The binder, an antibody Fv, covers a stretch of strands and adjoining loops on a DUF2141 domain-containing protein from a marine sediment metagenome. This surface is rich in arginine, with an exposed aspartate toward one side and hydrophobic and aromatic side chains toward the other.

Target sequence: MSRWLLIALVGLLGWVPPAPSVSLRVQPRIAFVPVVWIVSVRVPPHPENRYLVIGYRMDGEDGWTTVSSMTLDGENERESPLGPRGREIRQTRPGSYTMLAQVKNGLGAVTAQDKARLRVLKWGG

Starting Fv: VH: QVQLVQSGAEVKKPGASVKVSCETSGYTFTDYDISWVRQAPGHGLEWMGWINPYSGNTNYAQKLQGRVTMTTDTSTSTAYMELRSLRSDDTAVYYCARDFDFDLDEYYWGQGTLVTVSS VL: DIQMTQSPSSVSASVGDRVTITCRASQGIIHNLAWFQHKPGKAPKLLIYAAFIRASGVPSRFSGSGSGTDFTLTISSLQPEDFATYYCQQQYGQTYTFGQGTRLEIK

Here is the predicted structure of the unmutated complex.
């Protein structure tokens, strides 16, 4: 094998595209009922991106409440499916919660995810 | 037990950079954000920013945009704060803090790192 | 960034006094406000979160009130160990912000 072929192969193999990613932001993290969570998600472009799913659940429960589910074209950065200001989610049940954003490929496999922990407090009086 | 142990004091010249480390233990590193707070002598507390170790996402105080970078190394459970283009008014004690623990109603703090910027 | 303005800048008071410190936000933050105590050479200590809730181990003489833009920390009977600087911090936005601080001096 010639040295220039090895240099070309190393150059080609040394270039790695960015991995799929997703950013989840939610505020406030701790609040009294009723809380309005302001949720935003940003998905940088990646050729394998096909789906974005956003959901939450109370910690200790099995089921997820889906906030949003959408398709991705893989070529454009996707900002929040909820608009530039994010989506307002009203929560009235006290507890600790996890919010999860997942990006999936065309086979439905999760290729990127992000999470946020939240606390919803009840009034003492 | 949750601990945050910061790197030692540093003396820097104006225009240099400093990178402060915050080694965490006693919890799952990626479950909690790390905030950085500083206090210059004779001044109040200043929130600098936070990093989510799970995703690498950051938010920085407006005044520090462009000069600060926060990173993590999950293999060592360590958070880093780098401040560039140092000025004399960057002399401060720098703290890392783990985000609020919902079970214990607490933040956990590092011991602080004195960074002195002088000519 | 949401600006937080504390008043007064300093307070002189005697042991046993009632002390009130106020904090105003530049926009509504509902109840997303914390109060911290800070003593020289130590890390800040959380006193109150969610405007009203005392953190674990915080004495009952500390209480918080307010919502929206106006908040108050009250120390009902000042003790010698309460000499410190007190900070509010908004926790509503994408970035957090401390107030300027209130230095509490024992007369």

Every structure and every effect on binding described here comes from computation rather than measurement. Numbering is sequential along each chain, not by an antibody scheme. Binder residues are marked heavy or light, and the parent is the best design so far.

## Trial 1: light 52

Changing light phenylalanine 52 to arginine is expected to hurt. In the parent, this CDR-L2 ring lies against target Phe32 and Trp123. The variant cannot be placed reliably, so any loss of those contacts is conjecture.

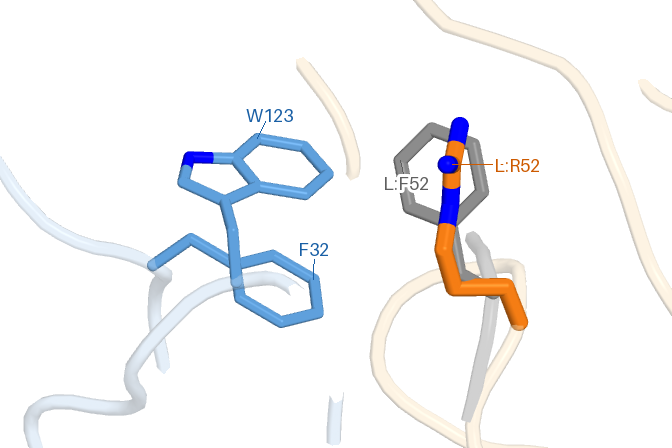
Light phenylalanine 52 to arginine beside target Phe32 and Trp123, with the old side chain gray, the new one orange and target residues blue. Here and below, any dashes link polar atoms that lie close in one sampled model; only those that persist from model to model count as bonds in the text.

## Trial 2: heavy 99 and 103

Together, heavy aspartate 99 to tyrosine and heavy aspartate 103 to serine are expected to hurt badly. These CDR-H3 aspartates only graze target Arg29 and Arg119, respectively. No dependable complex emerges, perhaps because so basic a surface favors negative charge even without close contact.

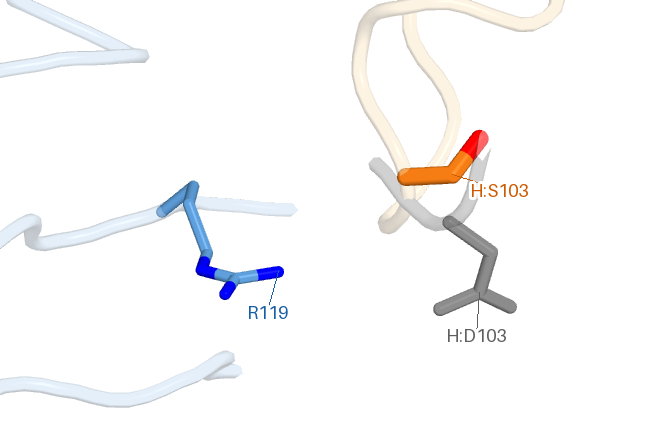
Heavy aspartate 103 to serine, with target Arg119.

## Trial 3: heavy 55

Heavy serine 55 to proline is expected to hurt. The serine, in CDR-H2, rests against target Asp114 and hydrogen bonds to it. The variant's placement is uncertain, but proline has no donor to offer that carboxylate.

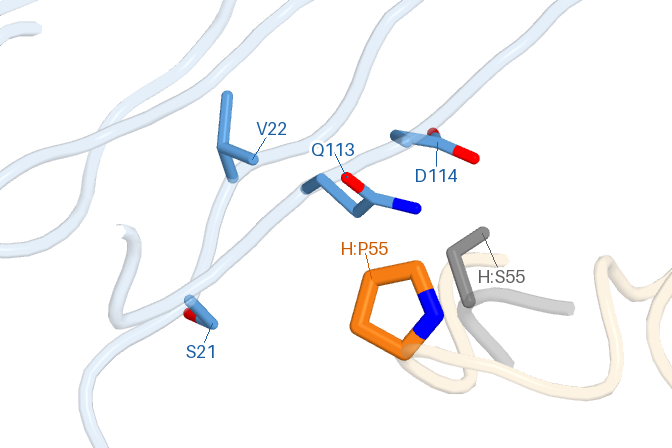
Heavy serine 55 to proline, near target Val22, Gln113 and Asp114.

## Trial 4: heavy 31 and 102

Pairing heavy aspartate 31 to tyrosine with heavy phenylalanine 102 to glycine is expected to hurt severely. The CDR-H1 aspartate forms a salt bridge with target Lys115, while the CDR-H3 ring sits among target Ile30, Arg117, Leu118 and Arg119. The variant has no trustworthy pose, and losing either the charge or the ring could be responsible.

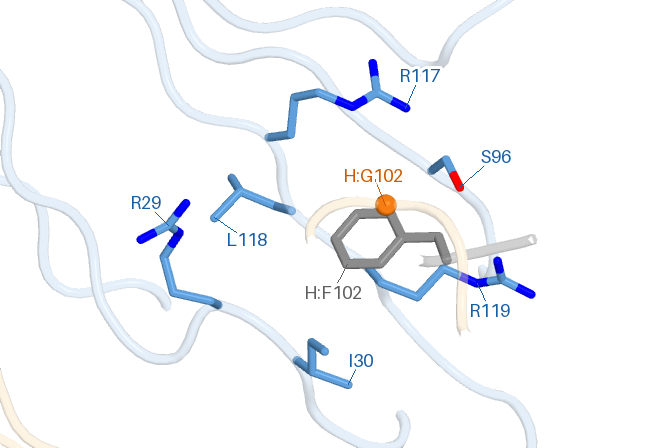
Heavy phenylalanine 102 to glycine, among target Ile30, Arg117, Leu118 and Arg119.

## Trial 5: heavy 99

On its own, heavy aspartate 99 to lysine is expected to hurt greatly. The aspartate makes only glancing contact with target Arg29. The variant cannot be positioned confidently, though repulsion between lysine and that arginine is a plausible cause.

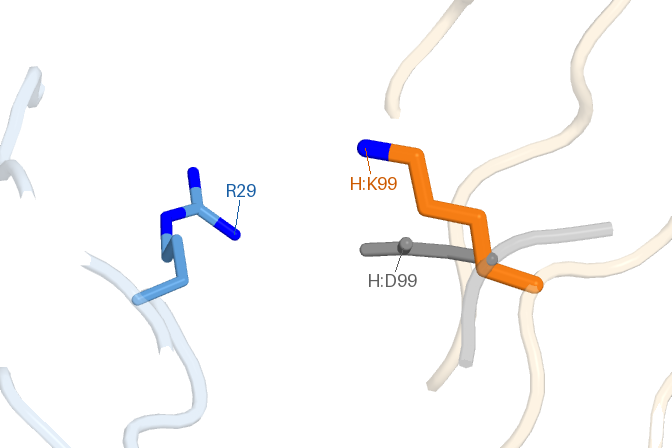
Heavy aspartate 99 to lysine, with target Arg29.

## Trial 6: heavy 54

Heavy tyrosine 54 to proline is expected to hurt a great deal. This CDR-H2 tyrosine lies along target Gln113, Asp114 and Lys115 and hydrogen bonds to the glutamine. Proline probably forfeits that packing and may distort the loop, although the model is too uncertain to show it.

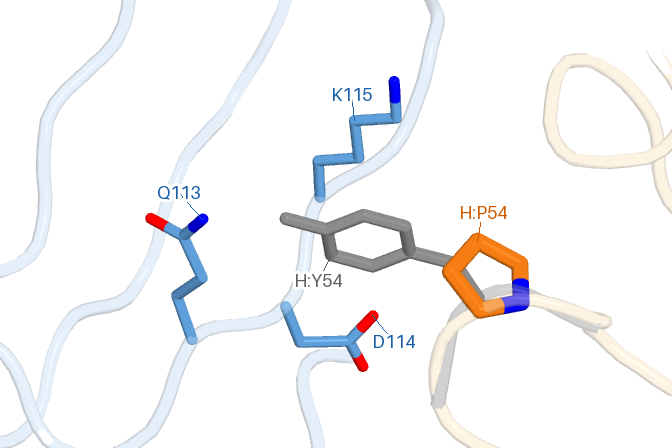
Heavy tyrosine 54 to proline, laid onto the parent's pose beside target Gln113, Asp114 and Lys115.

## Trial 7: heavy 33 and light 52

Combining heavy aspartate 33 to leucine with light phenylalanine 52 to arginine is expected to help greatly, and this design becomes the parent. Heavy 33, in CDR-H1, gives up its salt bridge to target Arg29 and keeps no steady contact. Light Arg52 lies against target Phe32 and Trp123, as the ring did.

Elsewhere, heavy Tyr54 reaches target Leu100, light Ile30 meets target Pro28, and light Asn32 hydrogen bonds to the backbone of target Ile30. Heavy Thr58 and Phe102 lose backbone hydrogen bonds to target Arg25 and Arg119, and light Ala50 leaves target Phe32. Since the arginine alone is unfavorable, the leucine appears to drive the gain, by itself or jointly with it, perhaps by letting the interface resettle.

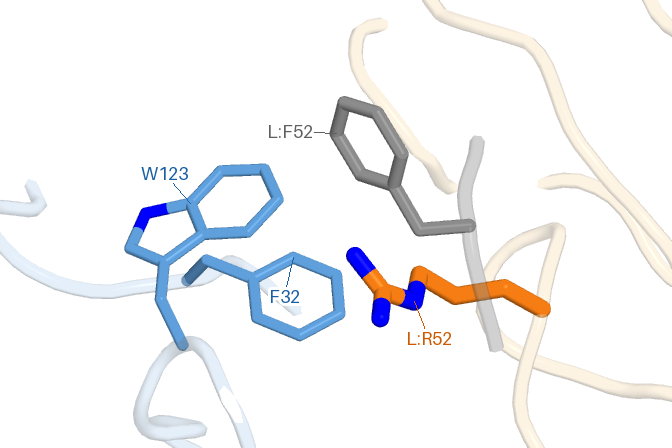
Light phenylalanine 52 to arginine, with target Phe32 and Trp123.

## Trial 8: light 31

Light histidine 31 to tryptophan is expected to hurt badly. The CDR-L1 histidine touches target Phe32 and Trp123, whereas tryptophan touches target Ala31 and Phe32. Light Tyr92 also loses target Pro28, although heavy Phe102 regains its backbone bond to target Arg119. The larger ring may fit this aromatic pair less well.

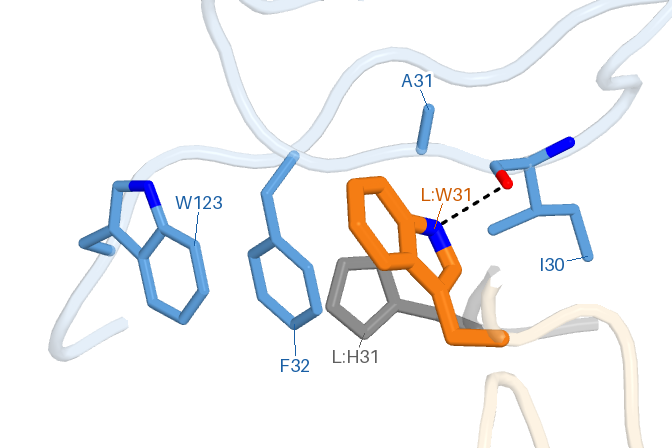
Light histidine 31 to tryptophan, near target Ala31, Phe32 and Trp123.

## Trial 9: heavy 55

Changing heavy serine 55 to tyrosine is expected to hurt severely. The serine's hydroxyl bonds to target Asp114 from close to the backbone. No reliable pose results, and tyrosine probably carries its hydroxyl too far out to do the same.

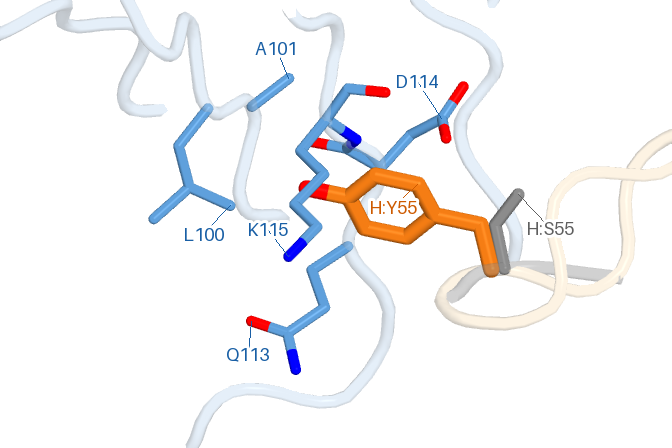
Heavy serine 55 to tyrosine, laid onto the parent's pose near target Leu100, Gln113 and Asp114.

## Trial 10: light 96

Light tyrosine 96 to isoleucine is expected to hurt. The CDR-L3 tyrosine hydrogen bonds to target Arg29, while the shorter, nonpolar isoleucine makes no lasting contact. Heavy Phe102 recovers its backbone bond to target Arg119, which apparently does not compensate.

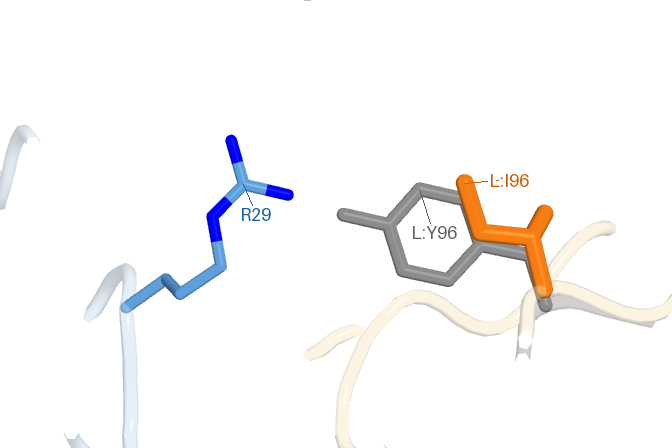
Light tyrosine 96 to isoleucine, with target Arg29.

## Trial 11: light 94

Also in CDR-L3, light glutamine 94 to tryptophan is expected to hurt. Both side chains lean on target Arg25, and tryptophan additionally reaches target Ser40. The contacts do not explain this result.

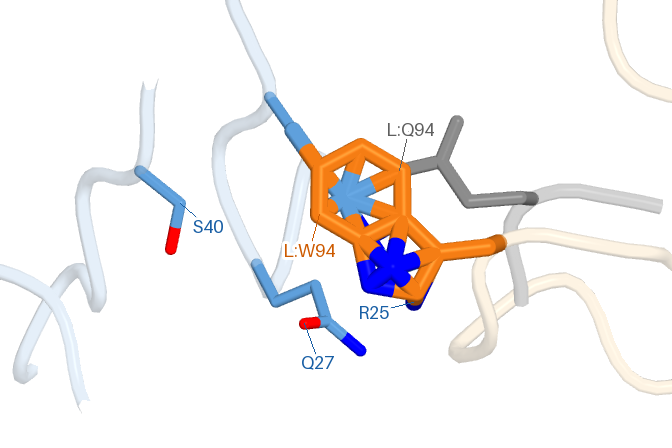
Light glutamine 94 to tryptophan, near target Arg25, Gln27 and Ser40.

## Trial 12: heavy 55

Heavy serine 55 to lysine is expected to hurt greatly. Lysine could in principle replace the hydrogen bond to target Asp114 with a salt bridge, yet the variant finds no convincing placement. Taken with proline and tyrosine, this suggests the site needs a small hydrogen bond donor.

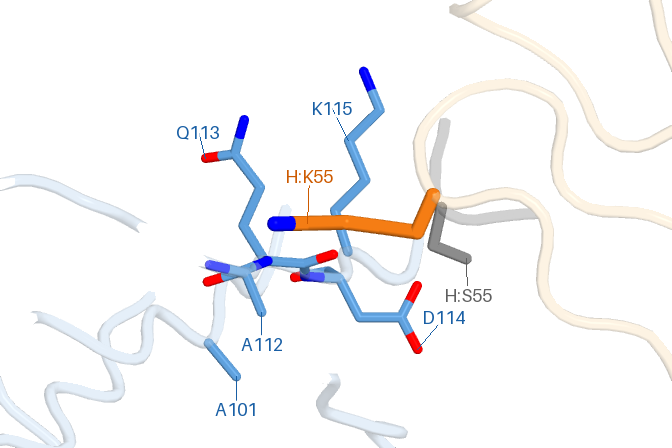
Heavy serine 55 to lysine, laid onto the parent's pose near target Gln113, Asp114 and Lys115.

## Trial 13: heavy 102

Enlarging heavy phenylalanine 102 to tryptophan is expected to help, and the substitution is carried forward. The indole keeps target Ile30, Leu118 and Arg119 and adds Arg117, while the backbone hydrogen bond to target Arg119 returns. Heavy Asp99 gains a salt bridge to target Arg117, and light Asn32 settles against target Ile30. The broader ring probably covers these hydrophobic side chains and arginine stems more fully.

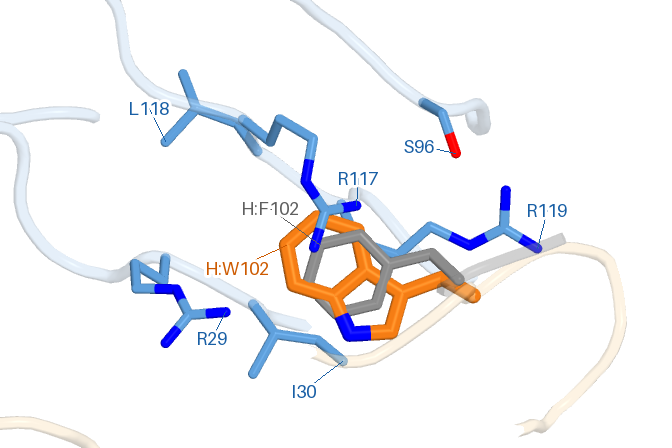
Heavy phenylalanine 102 to tryptophan, among target Ile30, Arg117, Leu118 and Arg119.

## Trial 14: heavy 54 and light 31

Heavy tyrosine 54 to threonine, with light histidine 31 to tyrosine, is expected to hurt badly. Threonine still touches target Gln113, Asp114 and Lys115, but loses target Leu100 and the hydrogen bond to the glutamine. Light Tyr31 trades target Trp123 for Ala31, as tryptophan does, and bonds to the backbone of target Phe32.

Light Ile53 gains target Phe32, but light Ile30 leaves target Pro28, and heavy Asp99 and Phe100 lose their bonds to target Arg117. Either substitution could be to blame.

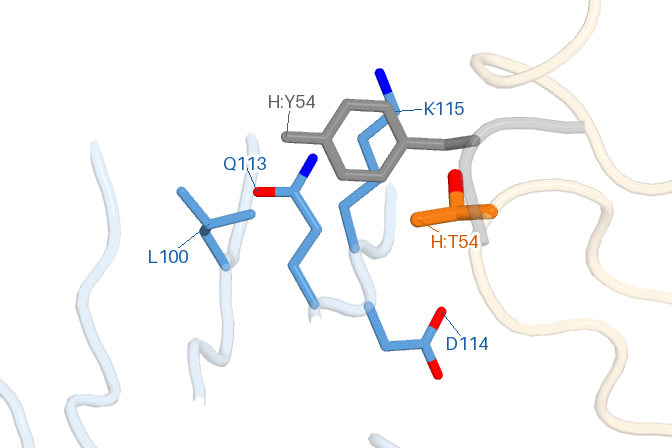
Heavy tyrosine 54 to threonine, with target Leu100, Gln113, Asp114 and Lys115.

## Trial 15: heavy 100 and light 32

Made together, heavy phenylalanine 100 to leucine and light asparagine 32 to tryptophan are expected to hurt severely. The phenylalanine makes a backbone hydrogen bond with target Arg117, and the asparagine nestles against target Ile30, bonding to its backbone. Tryptophan may crowd that spot, but there is no dependable model and neither change is tested alone.

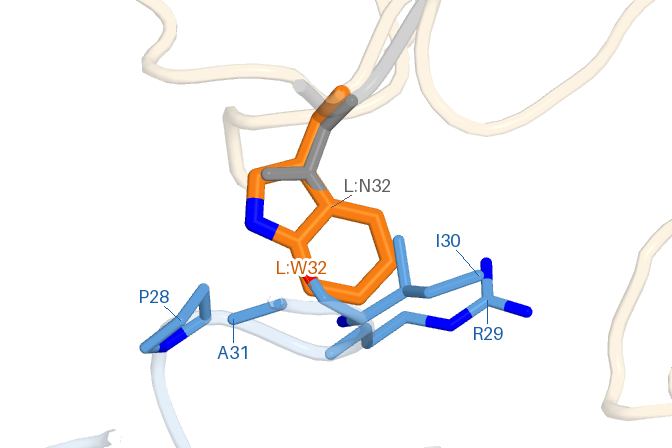
Light asparagine 32 to tryptophan, laid onto the parent's pose near target Pro28, Arg29, Ile30 and Ala31.

## Trial 16: heavy 54 and light 53

Joining heavy tyrosine 54 to threonine with light isoleucine 53 to phenylalanine is expected to hurt a great deal. In the parent, the tyrosine covers target Leu100 and Gln113 through Lys115, and the isoleucine touches target Leu121. The variant's pose is unresolved. Threonine now appears in two unfavorable pairs, which makes it suspect without isolating it.

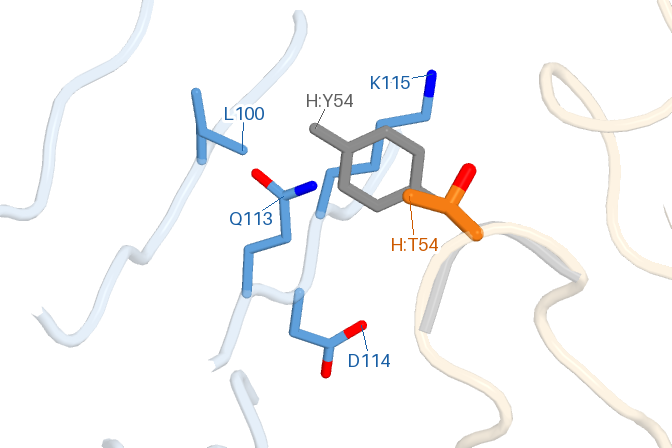
Heavy tyrosine 54 to threonine, laid onto the parent's pose with target Leu100, Gln113, Asp114 and Lys115.

## Trial 17: heavy 54

Trimming heavy tyrosine 54 to phenylalanine is expected to help, and the substitution is kept. The ring still lies on target Leu100, Gln113, Asp114 and Lys115, and only the hydrogen bond to the glutamine goes. The ring therefore seems to matter more than the hydroxyl, though the contacts do not explain the gain.

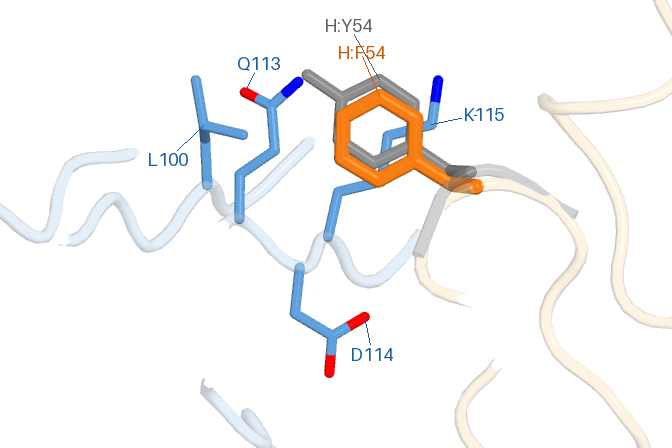
Heavy tyrosine 54 to phenylalanine, with target Leu100, Gln113, Asp114 and Lys115.

## The resulting design

The best design comes from trial 17 and carries heavy Leu33, Phe54 and Trp102 with light Arg52. Together, these substitutions are expected to help greatly relative to the start.

Final Fv: VH: QVQLVQSGAEVKKPGASVKVSCETSGYTFTDYLISWVRQAPGHGLEWMGWINPFSGNTNYAQKLQGRVTMTTDTSTSTAYMELRSLRSDDTAVYYCARDFDWDLDEYYWGQGTLVTVSS VL: DIQMTQSPSSVSASVGDRVTITCRASQGIIHNLAWFQHKPGKAPKLLIYAARIRASGVPSRFSGSGSGTDFTLTISSLQPEDFATYYCQQQYGQTYTFGQGTRLEIK

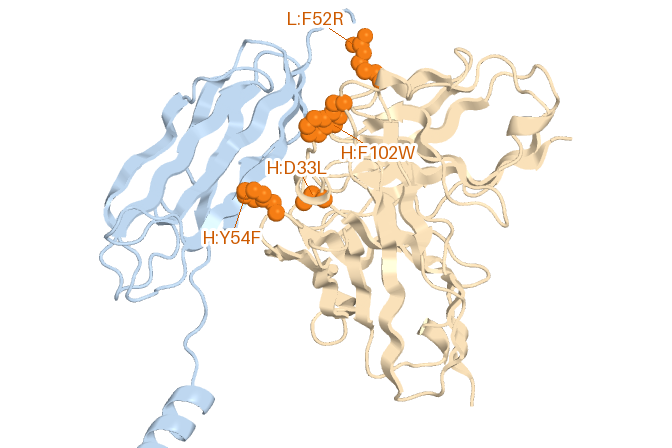
The whole final complex, with the target pale blue, the binder pale orange and side chains that differ from the start as orange spheres.

## What this target wants

The predictions favor two aromatic anchors: tryptophan at heavy 102, between target Ile30 and the strand from Arg117 to Arg119, and phenylalanine at heavy 54, over target Leu100 and Gln113 through Lys115. They also favor compact donors around target Asp114, supplied by heavy Asn52, Ser55 and Asn57.

In the final model, heavy Asp31 pairs with target Lys115, heavy Asp99 with target Arg29 and Arg117, and heavy Asp103 with target Arg119. Not every salt bridge is worth keeping, however, since leucine is preferred to aspartate at heavy 33, at least alongside light Arg52.

On the light chain, the models favor keeping His31 against target Phe32 and Trp123, along with polar partners: light Asn32 for the backbone of target Ile30, light Gln94 for target Arg25, and light Tyr96 for target Arg29. They argue against positive charge at heavy 99, proline at heavy 54 or 55, removing either anchor's ring, and added bulk at heavy 55, light 31 or light 94.